# Editing an antibody Fv against a Bacillales SCP2 domain-containing protein

The target is an SCP2 domain-containing protein from Bacillales: MGNPLNALSLDEIWAKIGQELEAKPEPIQDEHIRYEFIIDEKGEVTRWQLLLDKGRAEIFPGIAGEPACTLELSGKHFRKLLTGDLNSMAAFMTGKLKVFGNVGFALKLENLLKEYQFTG

The starting Fv, with its heavy chain (HC) and light chain (LC) each numbered sequentially, is: VH: QVQLQQSGAELVKPGASVKLSCTPSGFKSTFPYIQWVKQRPEQGLEWIGRIFIKIGISKYDPKFQGKATITADTSSNTAYLQLSSLTSEDTAVYYCASSSPSPDSFNAMSYWGQGTTVTVSS VL: DIEMTQSPSSLGVSVGEKVTMSCKSSQNILDDDEPELRRAWYQQKPGQSPKLLIYWASNRYSGVPDRFTGTGSGTDFTLTISSVKAEDLAVYYCQQNYNGVFTFGAGTKLELK

The predicted pose of the binder on its target:
């Protein structure tokens, strides 16, 4: 069965992320962190930031503040990360996922994403 | 109770610009997704583009690049369609549309405004 | 370049007849694994805004009578009205979303005799 996020563009996926985080704030109630994502979607590279602050989530296209952690990956691997289908350690070791800043925060993000279903 | 409130009819001269508005209300999510659609008299539907109001990201049909500018004001929860360098070919009804309150329906337009008529006359 | 070819452009029918209209997307949708999720049908009656009838190629939107049936896969999909009523006088549009760019078919005008 294919990844249902393949039917969505990146901006539609980010809207879905915002909707799910808004609907279920409990997993992010204790967060105070800004993530950055650099996503290569079929040759078009875009930058996104996700601010998690005590149960609230804000999504920014481009640079809106200093991130604690930056993840760089393809649009394909971004979709797999969101659905829990990305082997993050293997992707990191092979360069398919690049992490800048505190790697521990990238691991926290992966665990946090398991609390959500971004498919639909 | 989902509603898309569109601004009123416009009568404008060639070469001018016009700015139309669309204000969604009654959505469960705070991430409204507003699309703009053009319909010339007795013609079909043409998709212009769309915007996520809260994020401010827009996307356009290439044939409307340079003609249309889609923006949003998050404080008023309003999307705008600005049309520049108006000609008689811009005379049309302009609809705003959005998806179902369900976040899973980004691939369809389940709610439509009543349309704003723009008439470009010399 | 993604195009939608919709046929026929117009159709005259009597009340109670079965009507079928079709949409065909261009062959340039090469990496689309589930094209059905990106297909919709709309009805527009004279003087009114369009209304969603069918989403995901075959799912009737809330309140749509079961005489309206959407089918199809790949590049070809259809809308069928099993027994036309006078209130079905409208123009019908198919639509797809590919990578965030929406495209409408040119429409099928249903006229009652």
């Amino acid at each position: 069965m294919g990844n249902p996020l393949n039917a969505l563009s990146l901006d539609e996926i980010w809207a879905k992320i915002g909707q799910e985080l808004e609907a279920k704030p409990e997993p992010i109630q204790d967060e105070h962190i800004r993530y950055e994502f650099i996503i290569d979607e079929k040759g078009e590279v875009t930058r996104w930031q996700l601010l998690l602050d005590k149960g609230r989530a804000e999504i920014f296209p481009g640079i809106a503040g200093e991130p604690a952690c930056t993840l760089e990956l393809s649009g394909k691997h971004f979709r797999k990360l969101l659905t829990g289908d990305l082997n993050s350690m293997a992707a990191f070791m092979t360069g398919k996922l690049k992490v800048f800043g505190n790697v521990g925060f990238a691991l926290k993000l992966e665990n946090l994403l398991k609390e959500y279903q971004f498919t639909g | 109770q989902v509603q898309l409130q569109q601004s009123g009819a416009e009568l404008v001269k060639p070469g001018a610009s016009v700015k139309l508005s669309c204000t969604p209300s009654g959505f469960k999510s705070t991430f409204p997704y507003i699309q703009w659609v053009k319909q010339r008299p007795e013609q079909g539907l043409e998709w212009i583009g769309r915007i996520f109001i809260k994020i401010g990201i827009s996307k356009y049909d290439p044939k409307f690049q340079g003609k249309a500018t889609i923006t949003a004001d998050t404080s008023s929860n309003t999307a705008y369609l600005q049309l520049s360098s108006l000609t008689s070919e811009d005379t049309a009804v302009y609809y705003c549309a959005s998806s179902s309150p369900s976040p899973d329906s980004f691939n369809a337009m389940s709610y439509w405004g009543q349309g704003t008529t723009v008439t470009v006359s010399s | 370049d993604i195009e939608m070819t919709q046929s026929p452009s117009s159709l005259g029918v009597s009340v109670g007849e079965k009507v079928t209209m079709s949409c065909k997307s261009s062959q340039n949708i090469l990496d689309d694994d589930e094209p059905e999720l990106r297909r919709a049908w709309y009805q527009q009656k004279p003087g009114q805004s369009p209304k969603l009838l069918i989403y995901w190629a075959s799912n009737r939107y809330s309140g749509v009578p079961d005489r309206f049936t959407g089918t199809g896969s790949g590049t070809d999909f259809t809308l069928t009205i099993s027994s036309v009523k006078a209130e079905d006088l409208a123009v019908y549009y198919c639509q797809q979303n590919y990578n965030g760019v929406f495209t409408f078919g040119a429409g099928t005008k249903l006229e009652l005799k």

All structures and changes in binding come from computational prediction, not laboratory measurement.

## HC S29Q, HC T30R and LC D31Q

The mutant combining HC S29Q and T30R in CDR-H1 with LC D31Q in CDR-L1 is predicted to bind worse than its parent, the starting Fv. Two small hydroxyl side chains become longer, and the net charge grows more positive. Neither Fv can be placed reliably on the target, so contacts cannot explain the result.

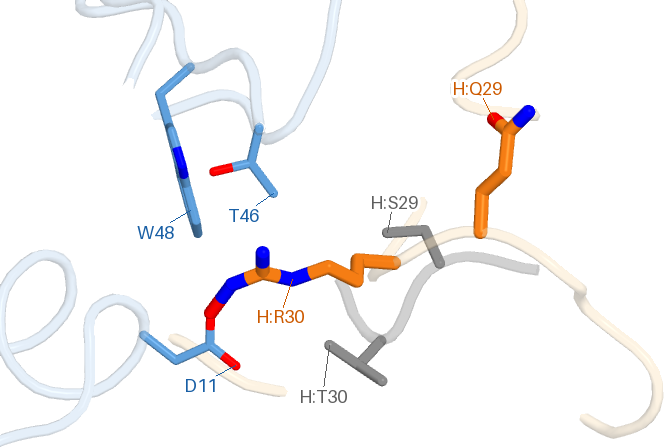
HC T30R and S29Q near target Asp11, Thr46 and Trp48, with the parent laid onto the mutant's pose (old side chains gray, new ones orange, target residues blue). In every panel, a dashed line is a polar contact in that particular model; the text follows the consensus of the predictions, so the two can differ.

## HC P103Y

HC P103Y, in CDR-H3, is predicted to be neutral. The new tyrosine only grazes target Leu8, which suggests that its large ring finds little useful packing. The parent is retained.

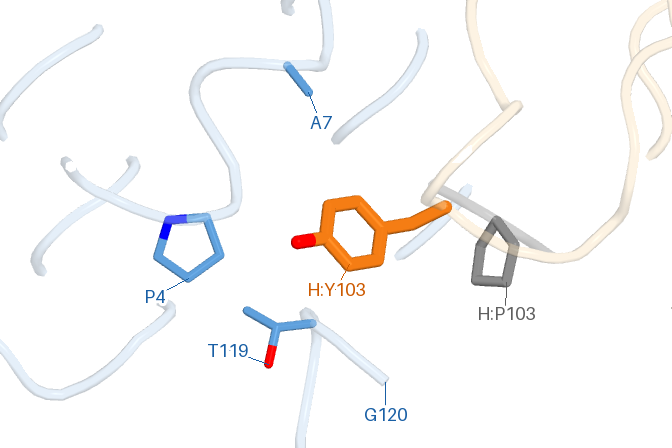
HC P103Y near target Pro4, Ala7, Thr119 and Gly120, with the parent laid onto the mutant's pose.

## HC I55P, HC F106R and LC N97Y

The calculation disfavors HC I55P (CDR-H2), HC F106R (CDR-H3) and LC N97Y (CDR-L3) together. Two large hydrophobic residues give way to a rigid proline and a charged arginine, while an amide becomes aromatic. Without a dependable binding orientation, the cause remains open.

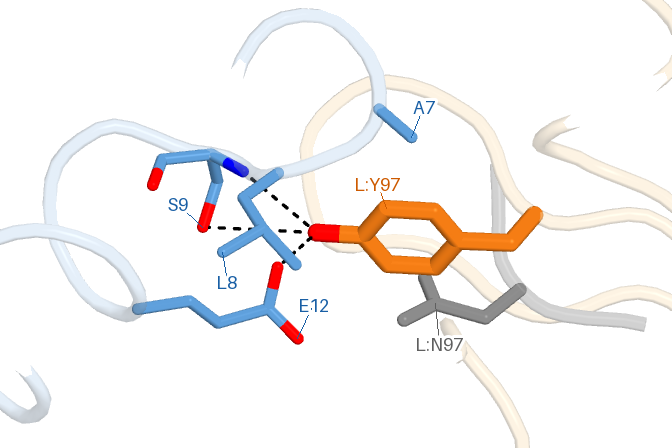
LC N97Y with target Ala7, Leu8, Ser9 and Glu12.

## HC F31L, HC F52H and LC D31Q

With HC F31L, HC F52H and LC D31Q, predicted affinity is lower. CDR-H1 loses an aromatic ring, a ring in CDR-H2 becomes smaller and more polar, and CDR-L1 loses a charge. Reduced hydrophobic surface may matter, but there are no reliable contacts to support that inference.

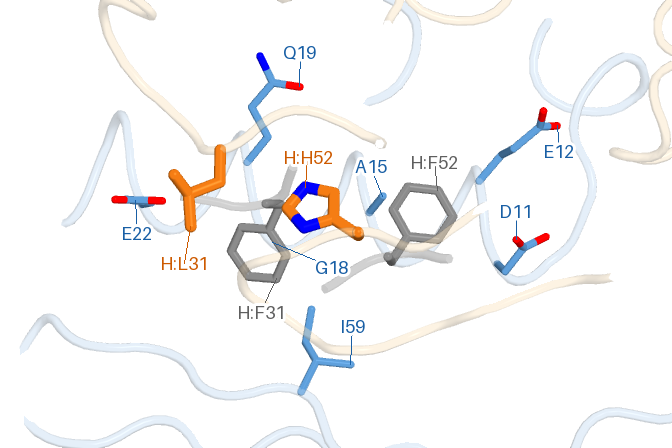
HC F52H and F31L with target Asp11, Glu12, Ala15, Gly18, Gln19, Glu22 and Ile59.

## LC G100L

The predicted effect of LC G100L, in CDR-L3, is negative. Glycine permits backbone conformations that leucine adopts poorly, so the edit may strain the loop. The modelled complex is too uncertain to confirm this, and the starting Fv remains the parent.

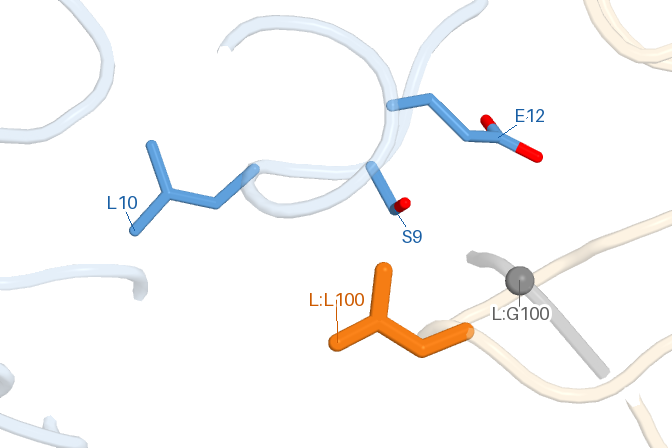
LC G100L beside target Ser9, Leu10 and Glu12.

## HC I57K, LC N99D and LC F102Y

HC I57K, LC N99D and LC F102Y are together predicted to be beneficial. Unlike its parent, this mutant settles into a defined position on the target. HC Lys57 in CDR-H2 lies against target Trp48. In CDR-L3, LC Tyr102 hydrogen-bonds to target Glu12, and LC Asp99 brushes target Ser9.

Tyrosine supplies a hydroxyl that phenylalanine lacks, and lysine's long side chain suits an aromatic neighbor. Either may help, but their contributions cannot be separated. All three edits enter the new parent.

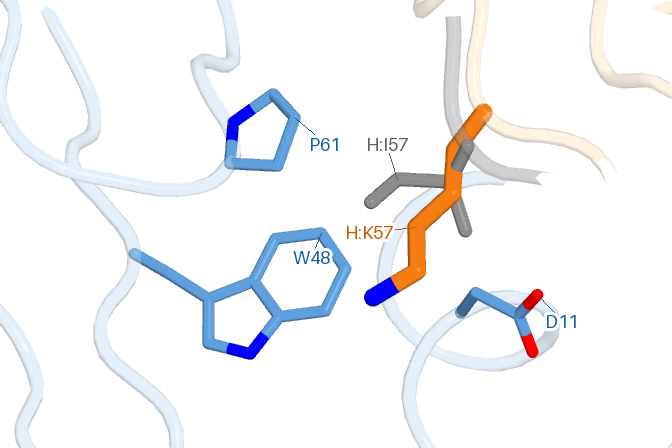
HC I57K with target Asp11, Trp48 and Pro61.

## HC F106L, LC D32S and LC N97R

The mutant carrying HC F106L, LC D32S and LC N97R is predicted to bind far worse. In the parent, HC Phe106 rests on target Leu8, Glu12, Ala15, Lys16 and Gln19, mostly along one face of a helix. LC Asp32 and Asn97 only skim target Asn6 and Ala7, respectively. The mutant has no well-defined placement. Leucine may be too small to replace the ring, although the LC edits could also contribute.

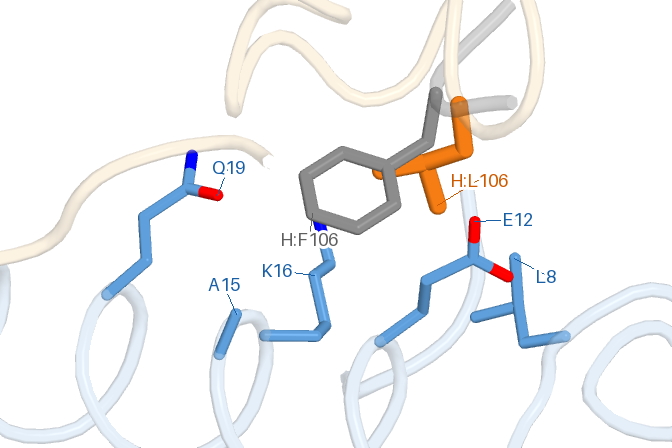
HC F106L with target Leu8, Glu12, Ala15, Lys16 and Gln19.

## HC T30H, HC I55Q and LC Y102Q

The combination of HC T30H, HC I55Q and LC Y102Q is strongly disfavored by the calculation. In the parent, HC Thr30 hydrogen-bonds to target Glu22 through both backbone and side chain, HC Ile55 meets the nonpolar target residues Ile59 and Pro61, and LC Tyr102 bonds to target Glu12. The edits reshape two hydrogen-bonding groups and make a hydrophobic position polar. Any of these could explain why the Fv no longer docks reliably.

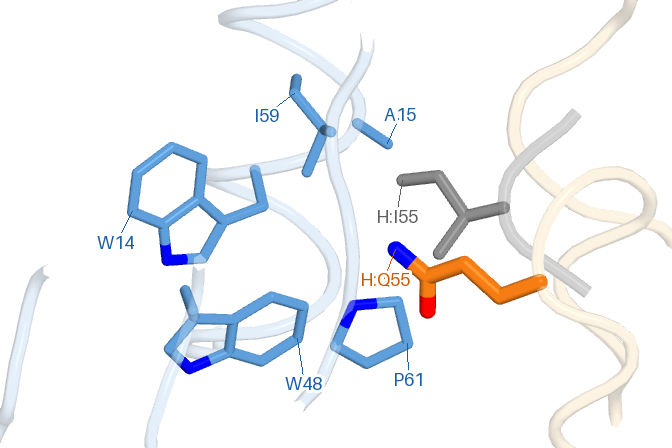
HC I55Q with target Trp14, Ala15, Trp48, Ile59 and Pro61.

## HC P103I

Predicted affinity is much higher with HC P103I. The proline makes no consistent contact, whereas isoleucine packs against target Leu8 and the C-terminal Thr119 and Gly120, forming a main-chain hydrogen bond with Gly120. Elsewhere, HC Lys57 gains contact with target Asp11, the HC Pro101 backbone hydrogen-bonds to target Lys16, and LC Tyr98 bonds to target Lys42.

Replacing proline frees a backbone NH and relaxes the loop, but the neutral tyrosine edit does that too. The branched aliphatic shape therefore seems to matter, with the caveat that tyrosine is assessed in an earlier parent. HC P103I is carried forward.

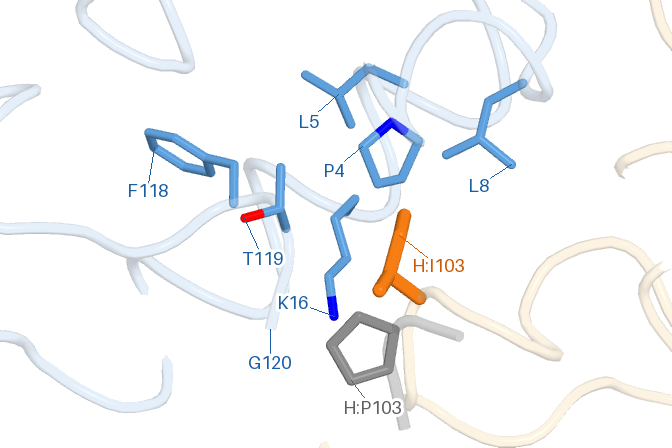
HC P103I among target Pro4, Leu5, Leu8, Lys16, Phe118, Thr119 and Gly120.

## HC F31Y, LC D31Y and LC E34D

Together, HC F31Y, LC D31Y and LC E34D are predicted to be deleterious. HC Tyr31 keeps the phenylalanine's contacts with target Gly18, Gln19 and Ile59 and adds a backbone hydrogen bond to Gln19, but loses target Glu22. LC Tyr31 gives up a marginal contact with target Lys42. LC Asp34 bonds to the backbone of target Gly2, which the glutamate only grazes.

Meanwhile, HC Phe106 loses target Ala15 and Lys16, and the bond from LC Tyr98 to target Lys42 disappears. These indirect losses may outweigh the new hydrogen bonds.

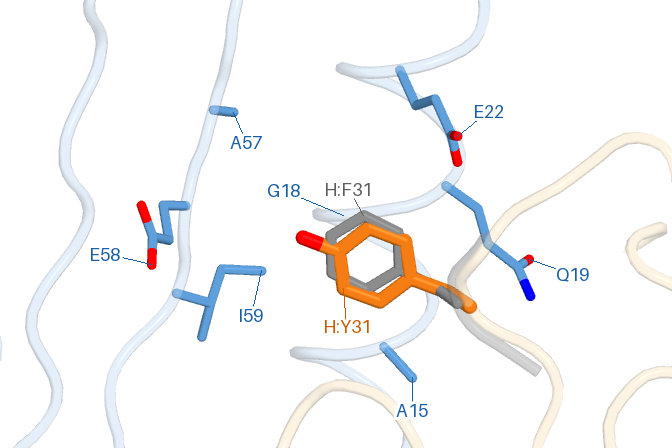
HC F31Y with target Ala15, Gly18, Gln19, Glu22, Ala57, Glu58 and Ile59.

## HC T30S, HC N107S and LC E34D

HC T30S, HC N107S and LC E34D have a large negative predicted effect. HC Ser30 keeps the hydrogen bonds to target Glu22 but, lacking threonine's methyl group, no longer packs there. In CDR-H3, HC Asn107 bonds to the backbone of target Ala7 and touches target Leu8, while the shorter serine does neither. LC Asp34 again bonds to target Gly2.

HC Ile103 also loses its bond with target Gly120, and HC Phe106 its contact with target Ala15. A loosened CDR-H3 is a plausible cause, though this mutant isolates no single edit.

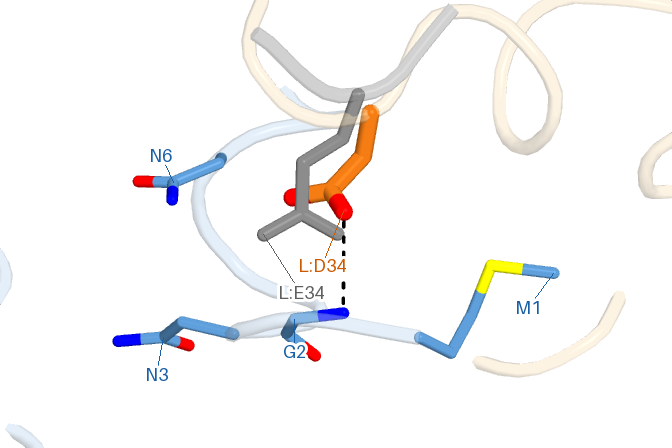
LC E34D beside target Met1, Gly2, Asn3 and Asn6.

## HC F31Y, HC Y33F and LC D31Y

The calculation favors HC F31Y, HC Y33F and LC D31Y together. HC Tyr33 hardly reaches target Glu12, but phenylalanine sits against target Asp11, Glu12 and Ala15, perhaps because a ring without a hydroxyl is easier to bury. HC Tyr31 trades contacts with target Glu22 and Ile59 for a hydrogen bond to the backbone of target Ala57. LC Tyr31, like the aspartate, only brushes target Lys42.

In addition, HC Phe52 gains target Trp14, HC Ile103 gains target Pro4, and HC Ile55 shifts from target Ile59 to Trp48. The same two tyrosine edits are disfavored alongside LC E34D, so the difference lies in adding HC Y33F, keeping LC Glu34, or both. This mutant becomes the parent.

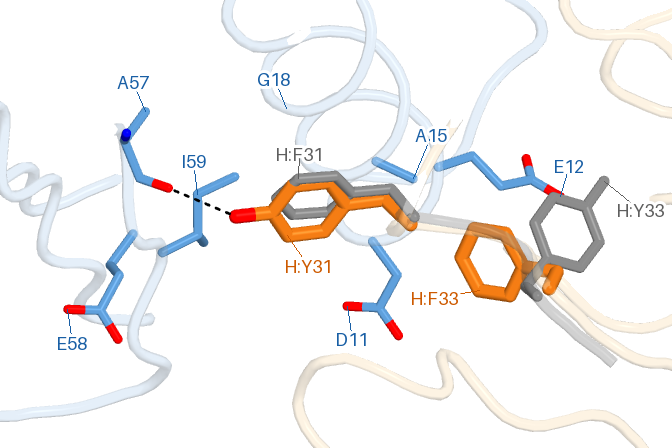
HC F31Y and Y33F with target Asp11, Glu12, Ala15, Gly18, Ala57, Glu58 and Ile59.

## HC F106K

HC F106K is predicted to be highly deleterious. The parent's ring spans target Leu8 and the helix face from Glu12 to Gln19, and with lysine the Fv loses its defined orientation. Although target Glu12 offers an opposite charge, the site appears to need a broad nonpolar group. Repulsion from target Lys16 may add to the cost.

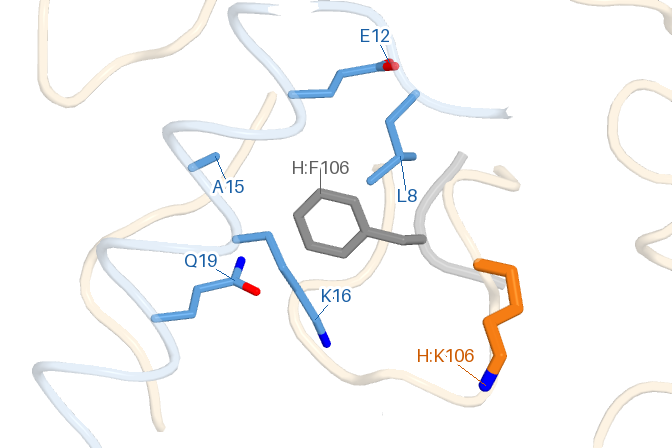
HC F106K with target Leu8, Glu12, Ala15, Lys16 and Gln19.

## HC I55P, LC N97Y and LC Y102F

For HC I55P, LC N97Y and LC Y102F, predicted affinity is much lower. Proline replaces an isoleucine that covers target Trp48 and Pro61, tyrosine adds bulk near target Ala7, and LC Phe102 lacks the hydroxyl that bonds to target Glu12. No reliable complex emerges, and the loss cannot be assigned to one edit.

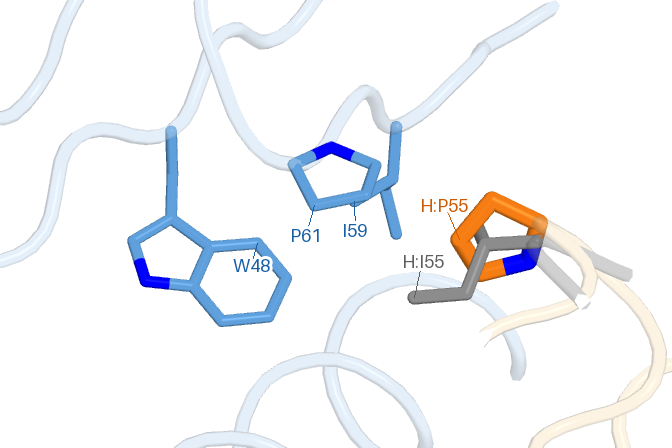
HC I55P with target Trp48, Ile59 and Pro61.

## HC N107S

With HC N107S alone, the Fv is predicted to bind far worse. Serine loses the asparagine's contact with target Leu8, and the disturbance spreads. HC Lys57 loses its packing and salt bridge with target Asp11, HC Ile103 leaves target Pro4, and LC Asp99 approaches the like-charged target Glu41. A new contact between HC Tyr31 and target Ala15 apparently fails to compensate. HC Asn107 probably helps seat the Fv, which may also explain the earlier mutant containing this edit.

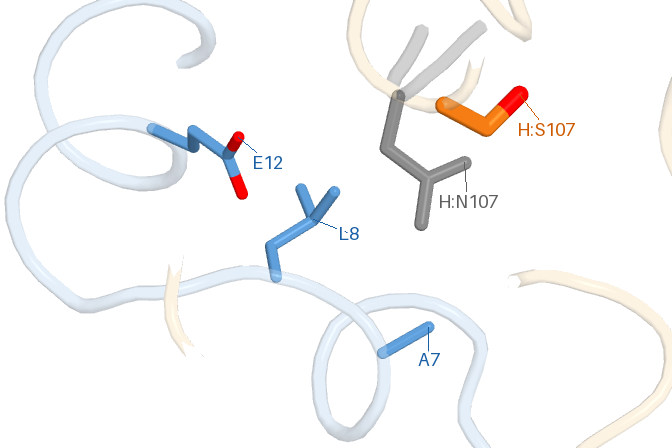
HC N107S beside target Ala7, Leu8 and Glu12.

## The final design and what the target wants

The best design carries HC F31Y, Y33F, I57K and P103I with LC D31Y, N99D and F102Y. It is predicted to bind far better than the starting Fv, with moderate confidence in the modelled interface.

Its sequence is: VH: QVQLQQSGAELVKPGASVKLSCTPSGFKSTYPFIQWVKQRPEQGLEWIGRIFIKIGKSKYDPKFQGKATITADTSSNTAYLQLSSLTSEDTAVYYCASSSPSIDSFNAMSYWGQGTTVTVSS VL: DIEMTQSPSSLGVSVGEKVTMSCKSSQNILYDDEPELRRAWYQQKPGQSPKLLIYWASNRYSGVPDRFTGTGSGTDFTLTISSVKAEDLAVYYCQQNYDGVYTFGAGTKLELK

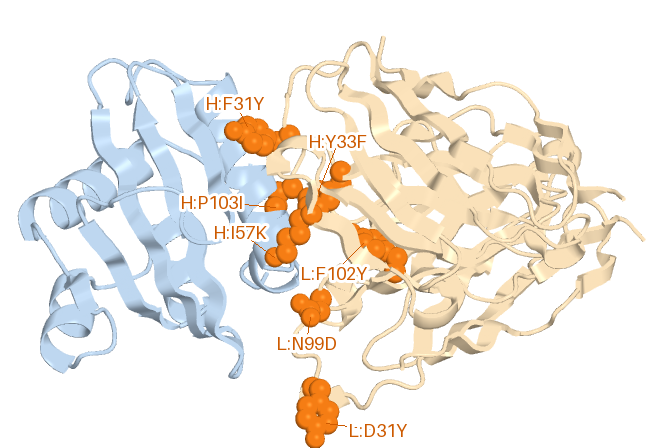
The final complex, with the target pale blue, the Fv pale orange and side chains that differ from the start as orange spheres.

The predictions favor nonpolar coverage of target Leu8 and the adjoining helix. Single edits give the clearest guidance, all in CDR-H3: an aromatic ring at HC Phe106, a branched aliphatic group at HC Ile103 to meet the target's C-terminus, and an amide at HC Asn107. Contacts and combined edits also support HC Phe33 and Phe52 on the helix, with hydrophobic HC Ile55 against target Trp48 and Pro61.

Around this core, the model pairs the target's acidic residues with hydrogen-bond donors and positive charges. HC Ser29 and Thr30 meet target Glu22, while HC Arg50, HC Lys57 and LC Tyr102 engage the target's Asp11 and Glu12 patch. LC Leu37, Arg38 and Trp56 cover the target's N-terminal segment, although no mutant tests them.

The predictions argue against placing lysine at HC 106 or shortening HC Asn107 to serine. Less directly, they discourage glutamine or proline at HC 55, loss of the LC Tyr102 hydroxyl, and peripheral hydrogen bonds gained at the expense of CDR-H3 packing.